# Recognizing a Mixed Nonpolar and Charged Surface on CheW

Exposed nonpolar side chains offer a binder something to bury, but neighbouring charges and backbone groups need new partners if they lose their water. This was the problem posed by a site on CheW, a bacterial chemotaxis protein, where aliphatic residues on strands and a helix lay among glutamates and arginines. The binder was an antibody Fv. All structures and binding effects here were model predictions, and experiments might show otherwise.

Target sequence: MESKNKDPEQEGAVSEPMLQVVSFELGKEVFAVDILRVQEIIRMMEITEVPNAPEFVEGVISLRGKVIPVVDLRKRFHIPVKEHNPQERIIVVKISDKPLGVIVDSVLEVLRFLKDEIEPTPAVFNHMDSQCFAGVAKAKDRLLIILDETKILSDSEQRRL

Starting design: VH: EVQLVESGGGLIQPGGSLRLSCAASGLKIRSDNLSWVRQAPGKGLEWVSVLRQGGEANYAGSVKGRFTISRDNSKNTLYLQMNSLRAEDTAVYYCARRLGIGKIDVWGQGTTVTVSS VL: DIQMTQSPSSLSASVGDRVTITCRASQSIYGLFNWYQQKPGKAPKLLIYAADRLASGVPSRFSGSGSGTDFTLTISSLQPEDFATYYCQQSDLEFSFTFGPGTKVDIK

The predicted pose of the binder on its target:
Amino acid sequence: MESKNKDPEQEGAVSEPMLQVVSFELGKEVFAVDILRVQEIIRMMEITEVPNAPEFVEGVISLRGKVIPVVDLRKRFHIPVKEHNPQERIIVVKISDKPLGVIVDSVLEVLRFLKDEIEPTPAVFNHMDSQCFAGVAKAKDRLLIILDETKILSDSEQRRL
Amino acid sequence: EVQLVESGGGLIQPGGSLRLSCAASGLKIRSDNLSWVRQAPGKGLEWVSVLRQGGEANYAGSVKGRFTISRDNSKNTLYLQMNSLRAEDTAVYYCARRLGIGKIDVWGQGTTVTVSS
Amino acid sequence: DIQMTQSPSSLSASVGDRVTITCRASQSIYGLFNWYQQKPGKAPKLLIYAADRLASGVPSRFSGSGSGTDFTLTISSLQPEDFATYYCQQSDLEFSFTFGPGTKVDIK
Repeated sequence: MESKNKDPEQEGAVSEPMLQVVSFELGKEVFAVDILRVQEIIRMMEITEVPNAPEFVEGVISLRGKVIPVVDLRKRFHIPVKEHNPQERIIVVKISDKPLGVIVDSVLEVLRFLKDEIEPTPAVFNHMDSQCFAGVAKAKDRLLIILDETKILSDSEQRRL
Repeated sequence: EVQLVESGGGLIQPGGSLRLSCAASGLKIRSDNLSWVRQAPGKGLEWVSVLRQGGEANYAGSVKGRFTISRDNSKNTLYLQMNSLRAEDTAVYYCARRLGIGKIDVWGQGTTVTVSS
Repeated sequence: DIQMTQSPSSLSASVGDRVTITCRASQSIYGLFNWYQQKPGKAPKLLIYAADRLASGVPSRFSGSGSGTDFTLTISSLQPEDFATYYCQQSDLEFSFTFGPGTKVDIK
């Protein structure tokens, strides 16, 4: 009877995957969204209003022949909208393979975090409907709020659109 | 399947002009960000120009004022008008689609421009 | 402007070798970081995007890593079809991009 000792296979050192995010400004705050959820970043374009939409839903745009709803994250999070802001951008994110445009004050940079660098959202942000927040991280002595883009619209709001 | 096919390259004297074309299939050129990228003989890749959705054009400093990017949506074709050509403009010119926030997922086969007396 | 360097500029290797290519940016990049493969007489082909994500159809022997100013492309077991020139590339978030000078990988 042949006895075989099987050592545990030693896996090679594997770098922990980093969370990569696109950071952006809403007022004085820095937010971020997972880069894997970002379809593209476009300049402001004409938005067609949609009747009976929530106040933070600005309307729809036509992008390459597809009708895409657009929300204003400043309004979603109760942040004042700046006048004459040429740095405004629409970030097109994908939610379950459906695009959603979000208006932001400016797009900043791609940042990278280990999972350990993501902390729970502080209670100070509860007034901003923090259920949309996946956590917070530090970059360059600034705190940024990581969004869960799937919660920007409630289930009922998604169904209406 | 998305394909990009360049044409219009050739031999030209310094100071001359040439127009490159990039015919697209499997995508609508009016709706994508398309770029020109060039590669001088024995050298690396250099970005030249982009035509963005909505018609905004941007150029590398080395070609600004001499090159003009444009498109014809009815022919689904991107163009690069190259004027005041110089020897350092000698390269293979690729048409490329910039997808999303910054990857190039589709390249053409390239067309060769030689600027020589 | 961000300048990119690659190391080594060329290397010779045998089939089956582990190959590592390094790219360094002159300052922290703020956009997407990508790797491309180019075979002689052919257009470049996307290998890695967002520093560590494989493009569609790219074999799992290719991997990318890095952040800040230092990025690495690794081929875990070199295959005959991997002899090519490899370019790193930084994209800004809107329109421009910068390529590294390339690393040529030759058969030993």

Numbering runs sequentially along each chain and follows no antibody scheme. Binder residues are labelled heavy or light, and all others belong to CheW.

## The central strands and the arginine rim

In the starting model, heavy Ile101 lay against Ile35, Glu40 and Ile41, and light Leu93 against Ile41 and Glu109. Heavy Glu56 formed a salt bridge with Arg43, while light Glu94 paired with both Arg43 and Arg89. Each mutant was built on the running best and compared with it.

In the heavy Gly100Ala/light Leu93Phe mutant, the binder's predicted hold on the target was weaker. Heavy Gly100, in CDR-H3, had grazed Gln39 and Glu40, and light Leu93 had supplied the packing from CDR-L3. The mutant could not be placed reliably. Both changes added bulk, so crowding was plausible, but neither could be blamed alone.

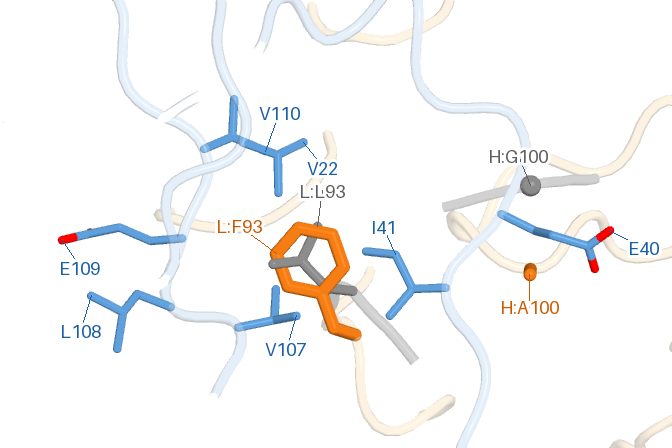
Light Leu93Phe and heavy Gly100Ala near Glu40, Ile41 and Glu109, with old side chains gray, new ones orange and target residues blue. Dashes in these pictures mark polar contacts in a single prediction; some don't hold up in repeat predictions, and the text doesn't count them.

For the binder carrying heavy Arg52Ser/Gln53Asn, the computed association was disfavored relative to the running best. In CDR-H2, heavy Arg52 had stood near the like charge of Arg43, and heavy Gln53 had brushed Glu40, Met45, Leu63 and Arg64. Any relief of repulsion did not carry the shortened pair, which gave no dependable pose.

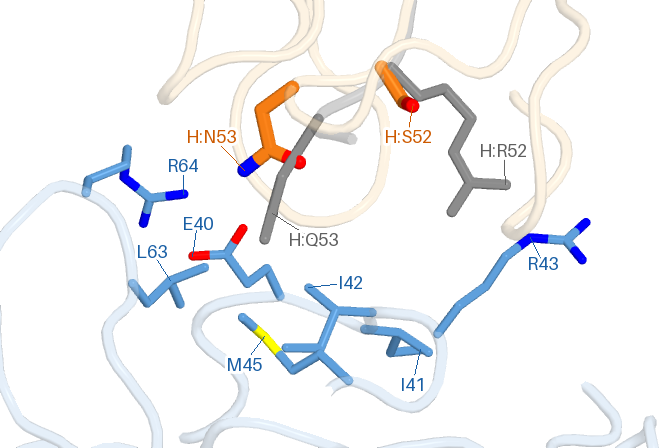
Heavy Arg52Ser and Gln53Asn laid onto the earlier pose, near Glu40, Arg43 and Arg64.

Per the model, binding after heavy Ser31Gly/light Phe33Ile moved sharply downward. Heavy Ser31, in CDR-H1, had rested against Arg64 and bonded to it through its own backbone, whereas light Phe33, in CDR-L1, had only skimmed Arg112. No credible complex emerged. A more flexible heavy loop or a less well supported light loop could have been responsible.

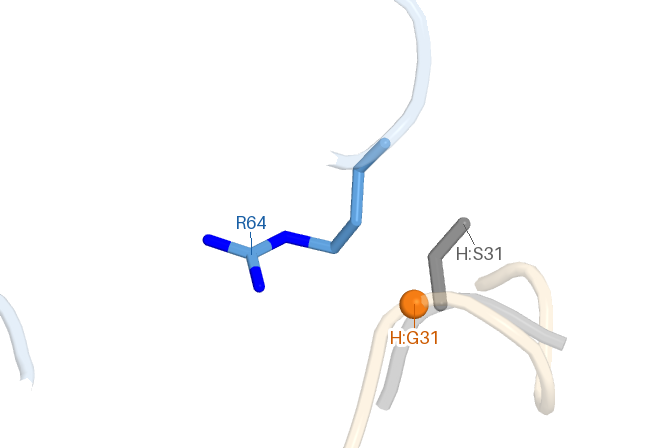
Heavy Ser31Gly laid onto the earlier pose, beside Arg64.

## The light-chain loops facing Val110 and Gln20

In the light Tyr30Ser/Ala51Val mutant, the modelled hold was stronger, and this design became the running best. Light Tyr30, in CDR-L1, had packed against Glu109 and made a backbone-to-backbone hydrogen bond with Val110; serine kept only a faint contact with Val110. Light position 51, in CDR-L2, grazed Arg112 before and after. These contacts did not explain the gain.

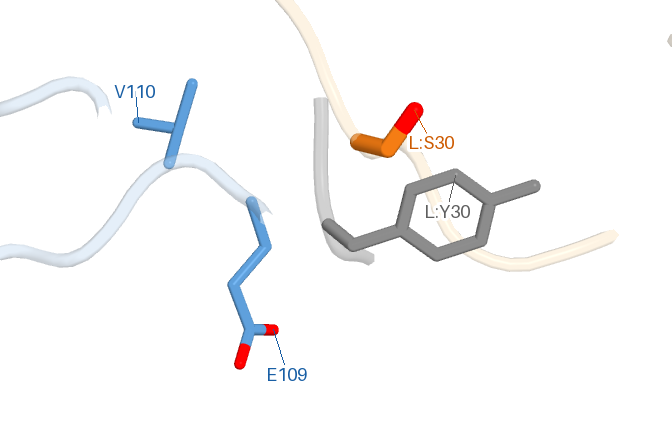
Light Tyr30Ser beside Glu109 and Val110.

With light Tyr49Ile/Ala50Asn, the predicted association was heavily disfavored. Light Tyr49, a framework residue, had lain against the helix at Leu36, and the backbone of light Ala50 had hydrogen-bonded to Gln20. The mutant had no trustworthy pose. Losing the ring may have uncovered Leu36, or asparagine may have disturbed the adjoining backbone contact.

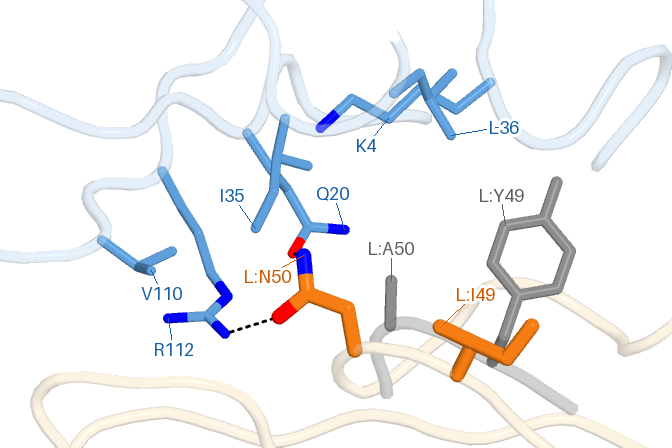
Light Tyr49Ile and Ala50Asn near Gln20, Ile35 and Leu36.

Computed binding after light Tyr49Val/Asp52Gly moved downward. Valine did not maintain the packing on Leu36, and glycine lost the aspartate's slight contacts with Met18 and Gln20. The pose shifted, letting the backbones of light Ile29 and light Gly31 bond to Arg112 but bringing heavy Arg52 near the like charge of Arg89. Both replacements of light Tyr49 suggested that its ring mattered, although neither was tested alone.

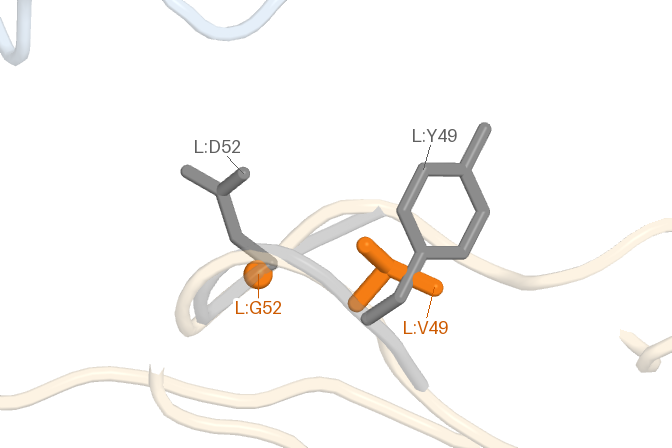
Light Tyr49Val and Asp52Gly, with the old binder laid onto the new pose and no target residue close enough to draw.

In the heavy Ser31Ile/light Gly31Asp mutant, the predicted hold was far weaker. Heavy Ser31 had by then only brushed Arg64, as light Gly31 had Val110, and the mutant could not be positioned with confidence. Such slight contacts explained little, though the light loop may have needed glycine's small size or backbone freedom.

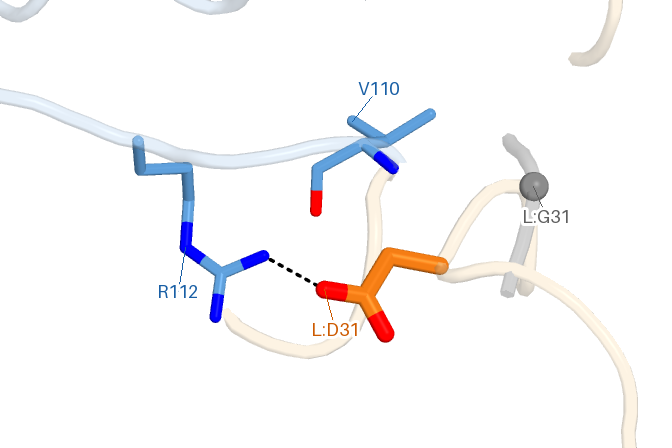
Light Gly31Asp near Val110 and Arg112.

## The helix at Ile35 and Leu36 and its surroundings

For the binder carrying heavy Gly54Asp/Gly100Lys, the modelled association was on par with the running best, which was retained. Heavy position 54 made no persistent contact in either form. In a shifted pose, heavy Lys100 replaced glancing contacts at Val38 and Gln39 with packing on Gln39 and a hydrogen bond to the Leu36 backbone. A long side chain could therefore fit there, arguing against simple crowding by the earlier alanine. The cost of ordering and desolvating lysine may have offset its contacts.

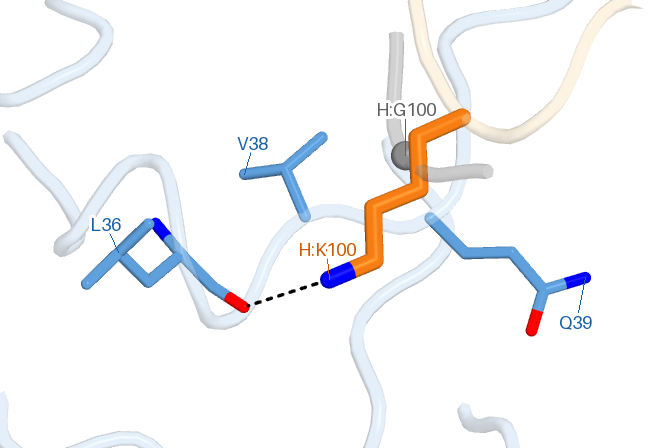
Heavy Gly100Lys with Leu36, Val38 and Gln39.

Per the model, binding after heavy Ser31Gln/light Ala50Thr moved neither up nor down appreciably, and the pair was not kept. As the pose shifted, glutamine packed more fully against Arg64, heavy Asp32 gained a salt bridge to that arginine, and light Glu94 settled against Arg89. Light Thr50 lost the backbone bond to Gln20, merely grazing it and Ile35. Gains and losses may have cancelled.

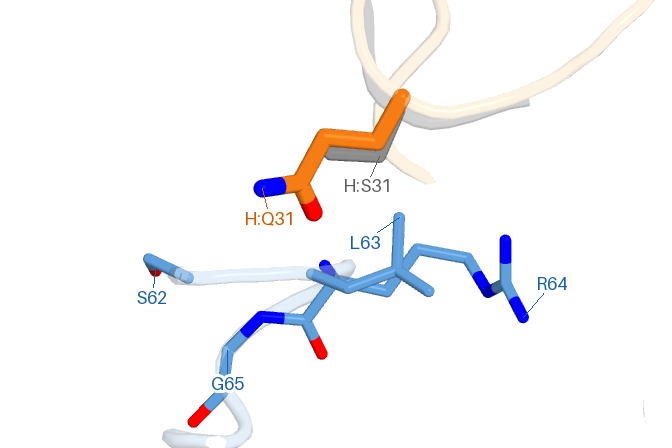
Heavy Ser31Gln near Leu63 and Arg64, with the old binder laid onto the new pose.

In the heavy Gly102Tyr/light Leu32Val mutant, the computed hold was stronger, and both changes were carried forward. Heavy Gly102 had made no lasting contact, but tyrosine reached from CDR-H3 to cover Ile35 and Leu36. Light Leu32 had packed on Ile35, which valine scarcely reached. Heavy Gln53 also gained packing on Glu40 and Arg64, and light Asp52 a salt bridge with Arg112. A broad ring suited the aliphatic patch, and valine may have made room for it, but their contributions were not separated.

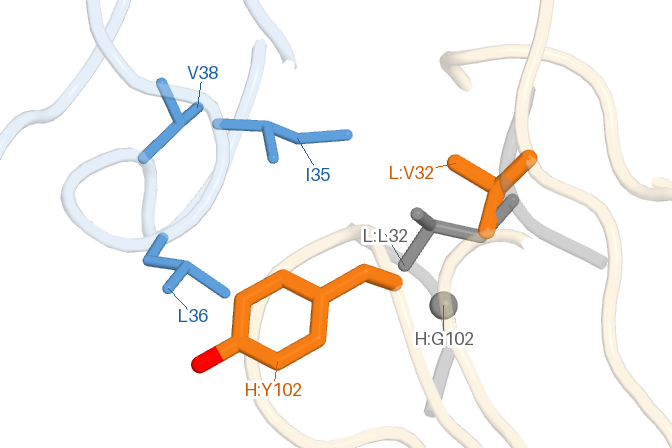
Heavy Gly102Tyr and light Leu32Val with Ile35, Leu36 and Val38.

With light Gly31Val/Arg53Trp, the predicted association was strongly disfavored. Light Gly31 had lightly touched Val110, and light Arg53, in CDR-L2, had hydrogen-bonded to the Met18 backbone. No reliable pose remained. Another steep loss on replacing this glycine hinted at a constrained position, although the bulky tryptophan could also have contributed.

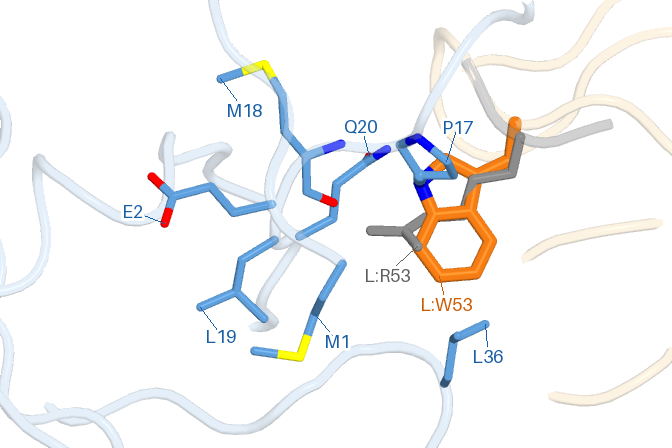
Light Arg53Trp near Met18, Gln20 and Leu36.

Modelled binding after heavy Arg52Phe/Ile101Gln stayed about level, leaving the running best in place. Phenylalanine packed against Arg43, removing the like-charge approach but also heavy Arg52's bond to the Ile41 backbone. Glutamine exchanged the isoleucine's packing on Ile35, Val38 and Glu40 for packing and backbone pairing at Ile41. In the shifted pose, heavy Asp32 met Arg64 and the light Glu94 backbone bonded to Arg43, while heavy Gln53 lost its packing and heavy Tyr102 left Ile35. The two arrangements appeared to be of similar worth.

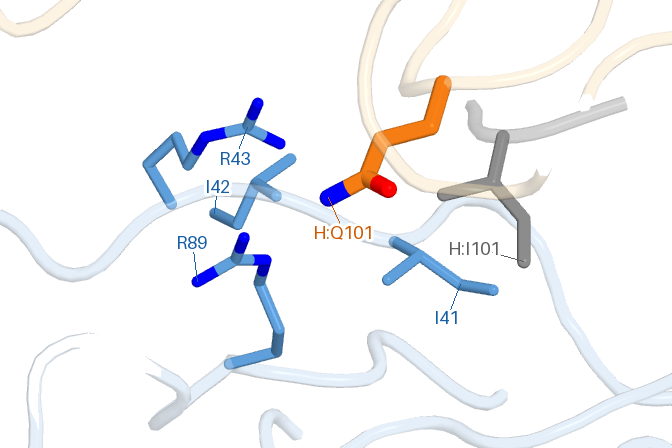
Heavy Ile101Gln near Ile41, Arg43 and Arg89, with the old binder laid onto the new pose.

In the light Asp52Gln/Arg53Tyr mutant, the predicted hold was stronger, making it the running best. Light Asp52 had bonded to Gln20 and paired with Arg112. Glutamine instead took over the bond to the Met18 backbone from light Arg53, whose replacement packed on Leu36. The pose shifted: heavy Ile101 gained packing on Ile41, heavy Tyr102 bonded to the Ile35 backbone, and the light Ile29 backbone bonded to Arg112. Heavy Arg52 lost its bond to Ile41, and heavy Gln53 its packing. Fuller coverage of the helix plausibly outweighed these losses.

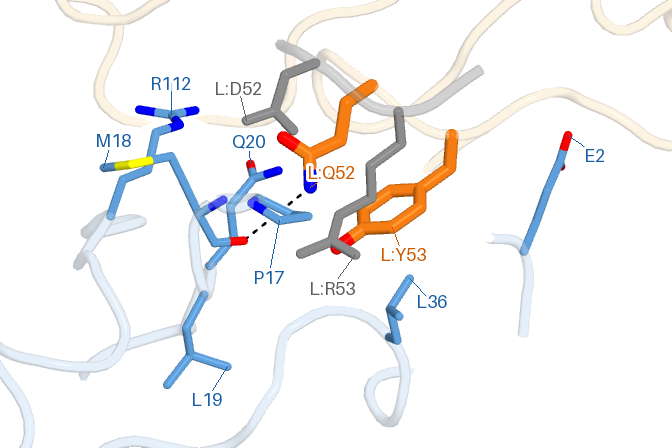
Light Asp52Gln and Arg53Tyr with Met18, Gln20, Leu36 and Arg112.

## The loops around Ile41

For the binder carrying heavy Ile101Arg/light Leu93Val, the computed association was greatly disfavored. Heavy Ile101 had packed on Ile35, Val38, Glu40 and Ile41 while pairing backbones with Gln39. Light Leu93 had lain against Val22, Ile41, Glu109 and Val110. The model found no convincing pose, perhaps because a charge entered a largely nonpolar seat while the neighbouring packing was trimmed.

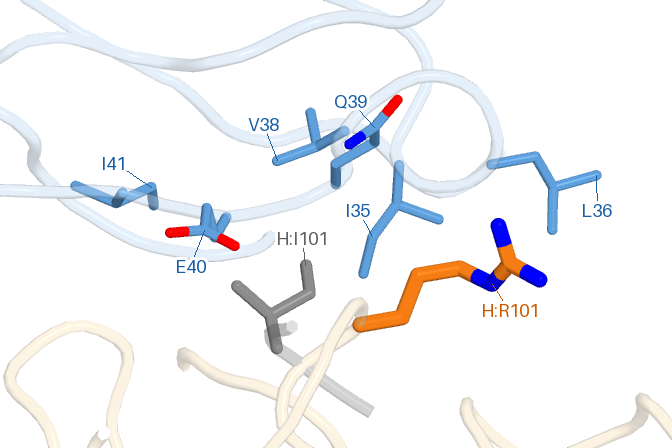
Heavy Ile101Arg laid onto the earlier pose, among Ile35, Val38, Glu40 and Ile41.

Per the model, binding after heavy Gln53Ser/light Phe95Pro moved far downward. Heavy Gln53 had only brushed Ile42 and Met45, whereas serine bonded to Lys94 in a different pose. Light position 95 made no persistent contact before or after. Proline may have reshaped CDR-L3, an indirect effect that the contacts could not establish.

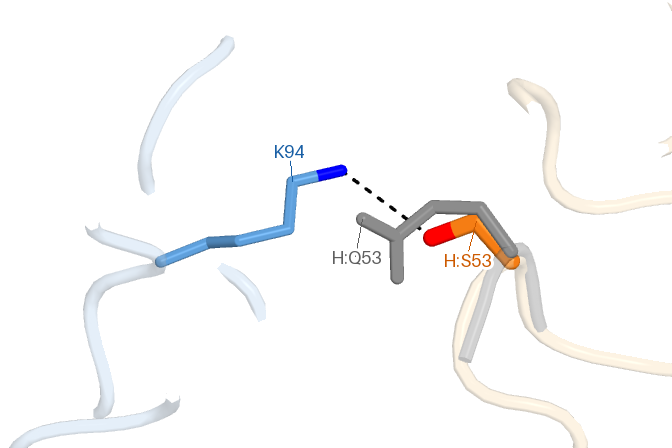
Heavy Gln53Ser beside Lys94, with the old binder laid onto the new pose.

## The interface as a whole

The overall best design combined heavy Gly102Tyr with light Tyr30Ser/Leu32Val/Ala51Val/Asp52Gln/Arg53Tyr. It was predicted to bind far better than the start, and its interface was modelled with confidence.

Final design: VH: EVQLVESGGGLIQPGGSLRLSCAASGLKIRSDNLSWVRQAPGKGLEWVSVLRQGGEANYAGSVKGRFTISRDNSKNTLYLQMNSLRAEDTAVYYCARRLGIYKIDVWGQGTTVTVSS VL: DIQMTQSPSSLSASVGDRVTITCRASQSISGVFNWYQQKPGKAPKLLIYAVQYLASGVPSRFSGSGSGTDFTLTISSLQPEDFATYYCQQSDLEFSFTFGPGTKVDIK

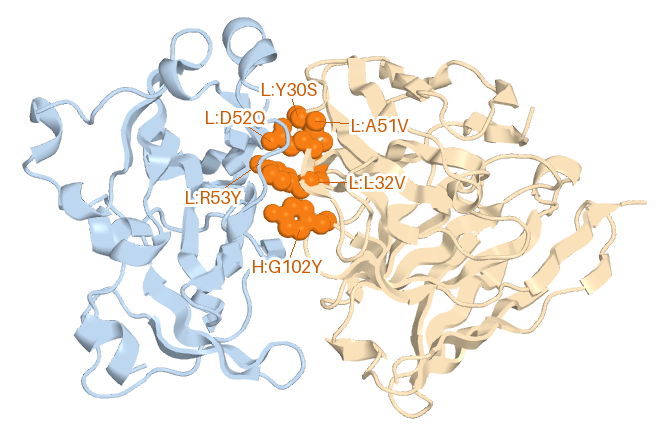
The final complex, with the target pale blue, the binder pale orange and side chains that differ from the start as orange spheres.

The predictions favored an aliphatic centre, with heavy Ile101 and light Leu93 meeting at Ile41, although glutamine at heavy 101 was tolerated alongside heavy Phe52. They also favored aromatic cover for Ile35 and Leu36, supplied by tyrosines at heavy 102 and light 53, with light Tyr49 retained. Small residues at light 30, 31 and 50 suited backbone bonding to Val110, Arg112 and Gln20, respectively, and a neutral amide at light 52 reached the Met18 backbone. At the rim, the carboxylates of heavy Asp32, heavy Glu56 and light Glu94 matched Arg64, Arg43 and Arg89.

The predictions disfavored mutants that put arginine at heavy 101, resized light Leu93, replaced light Gly31, shortened heavy Gln53, or removed the rings at light 33, 49 or 95. Because every change came with a partner, each of these preferences remained an inference about the individual position.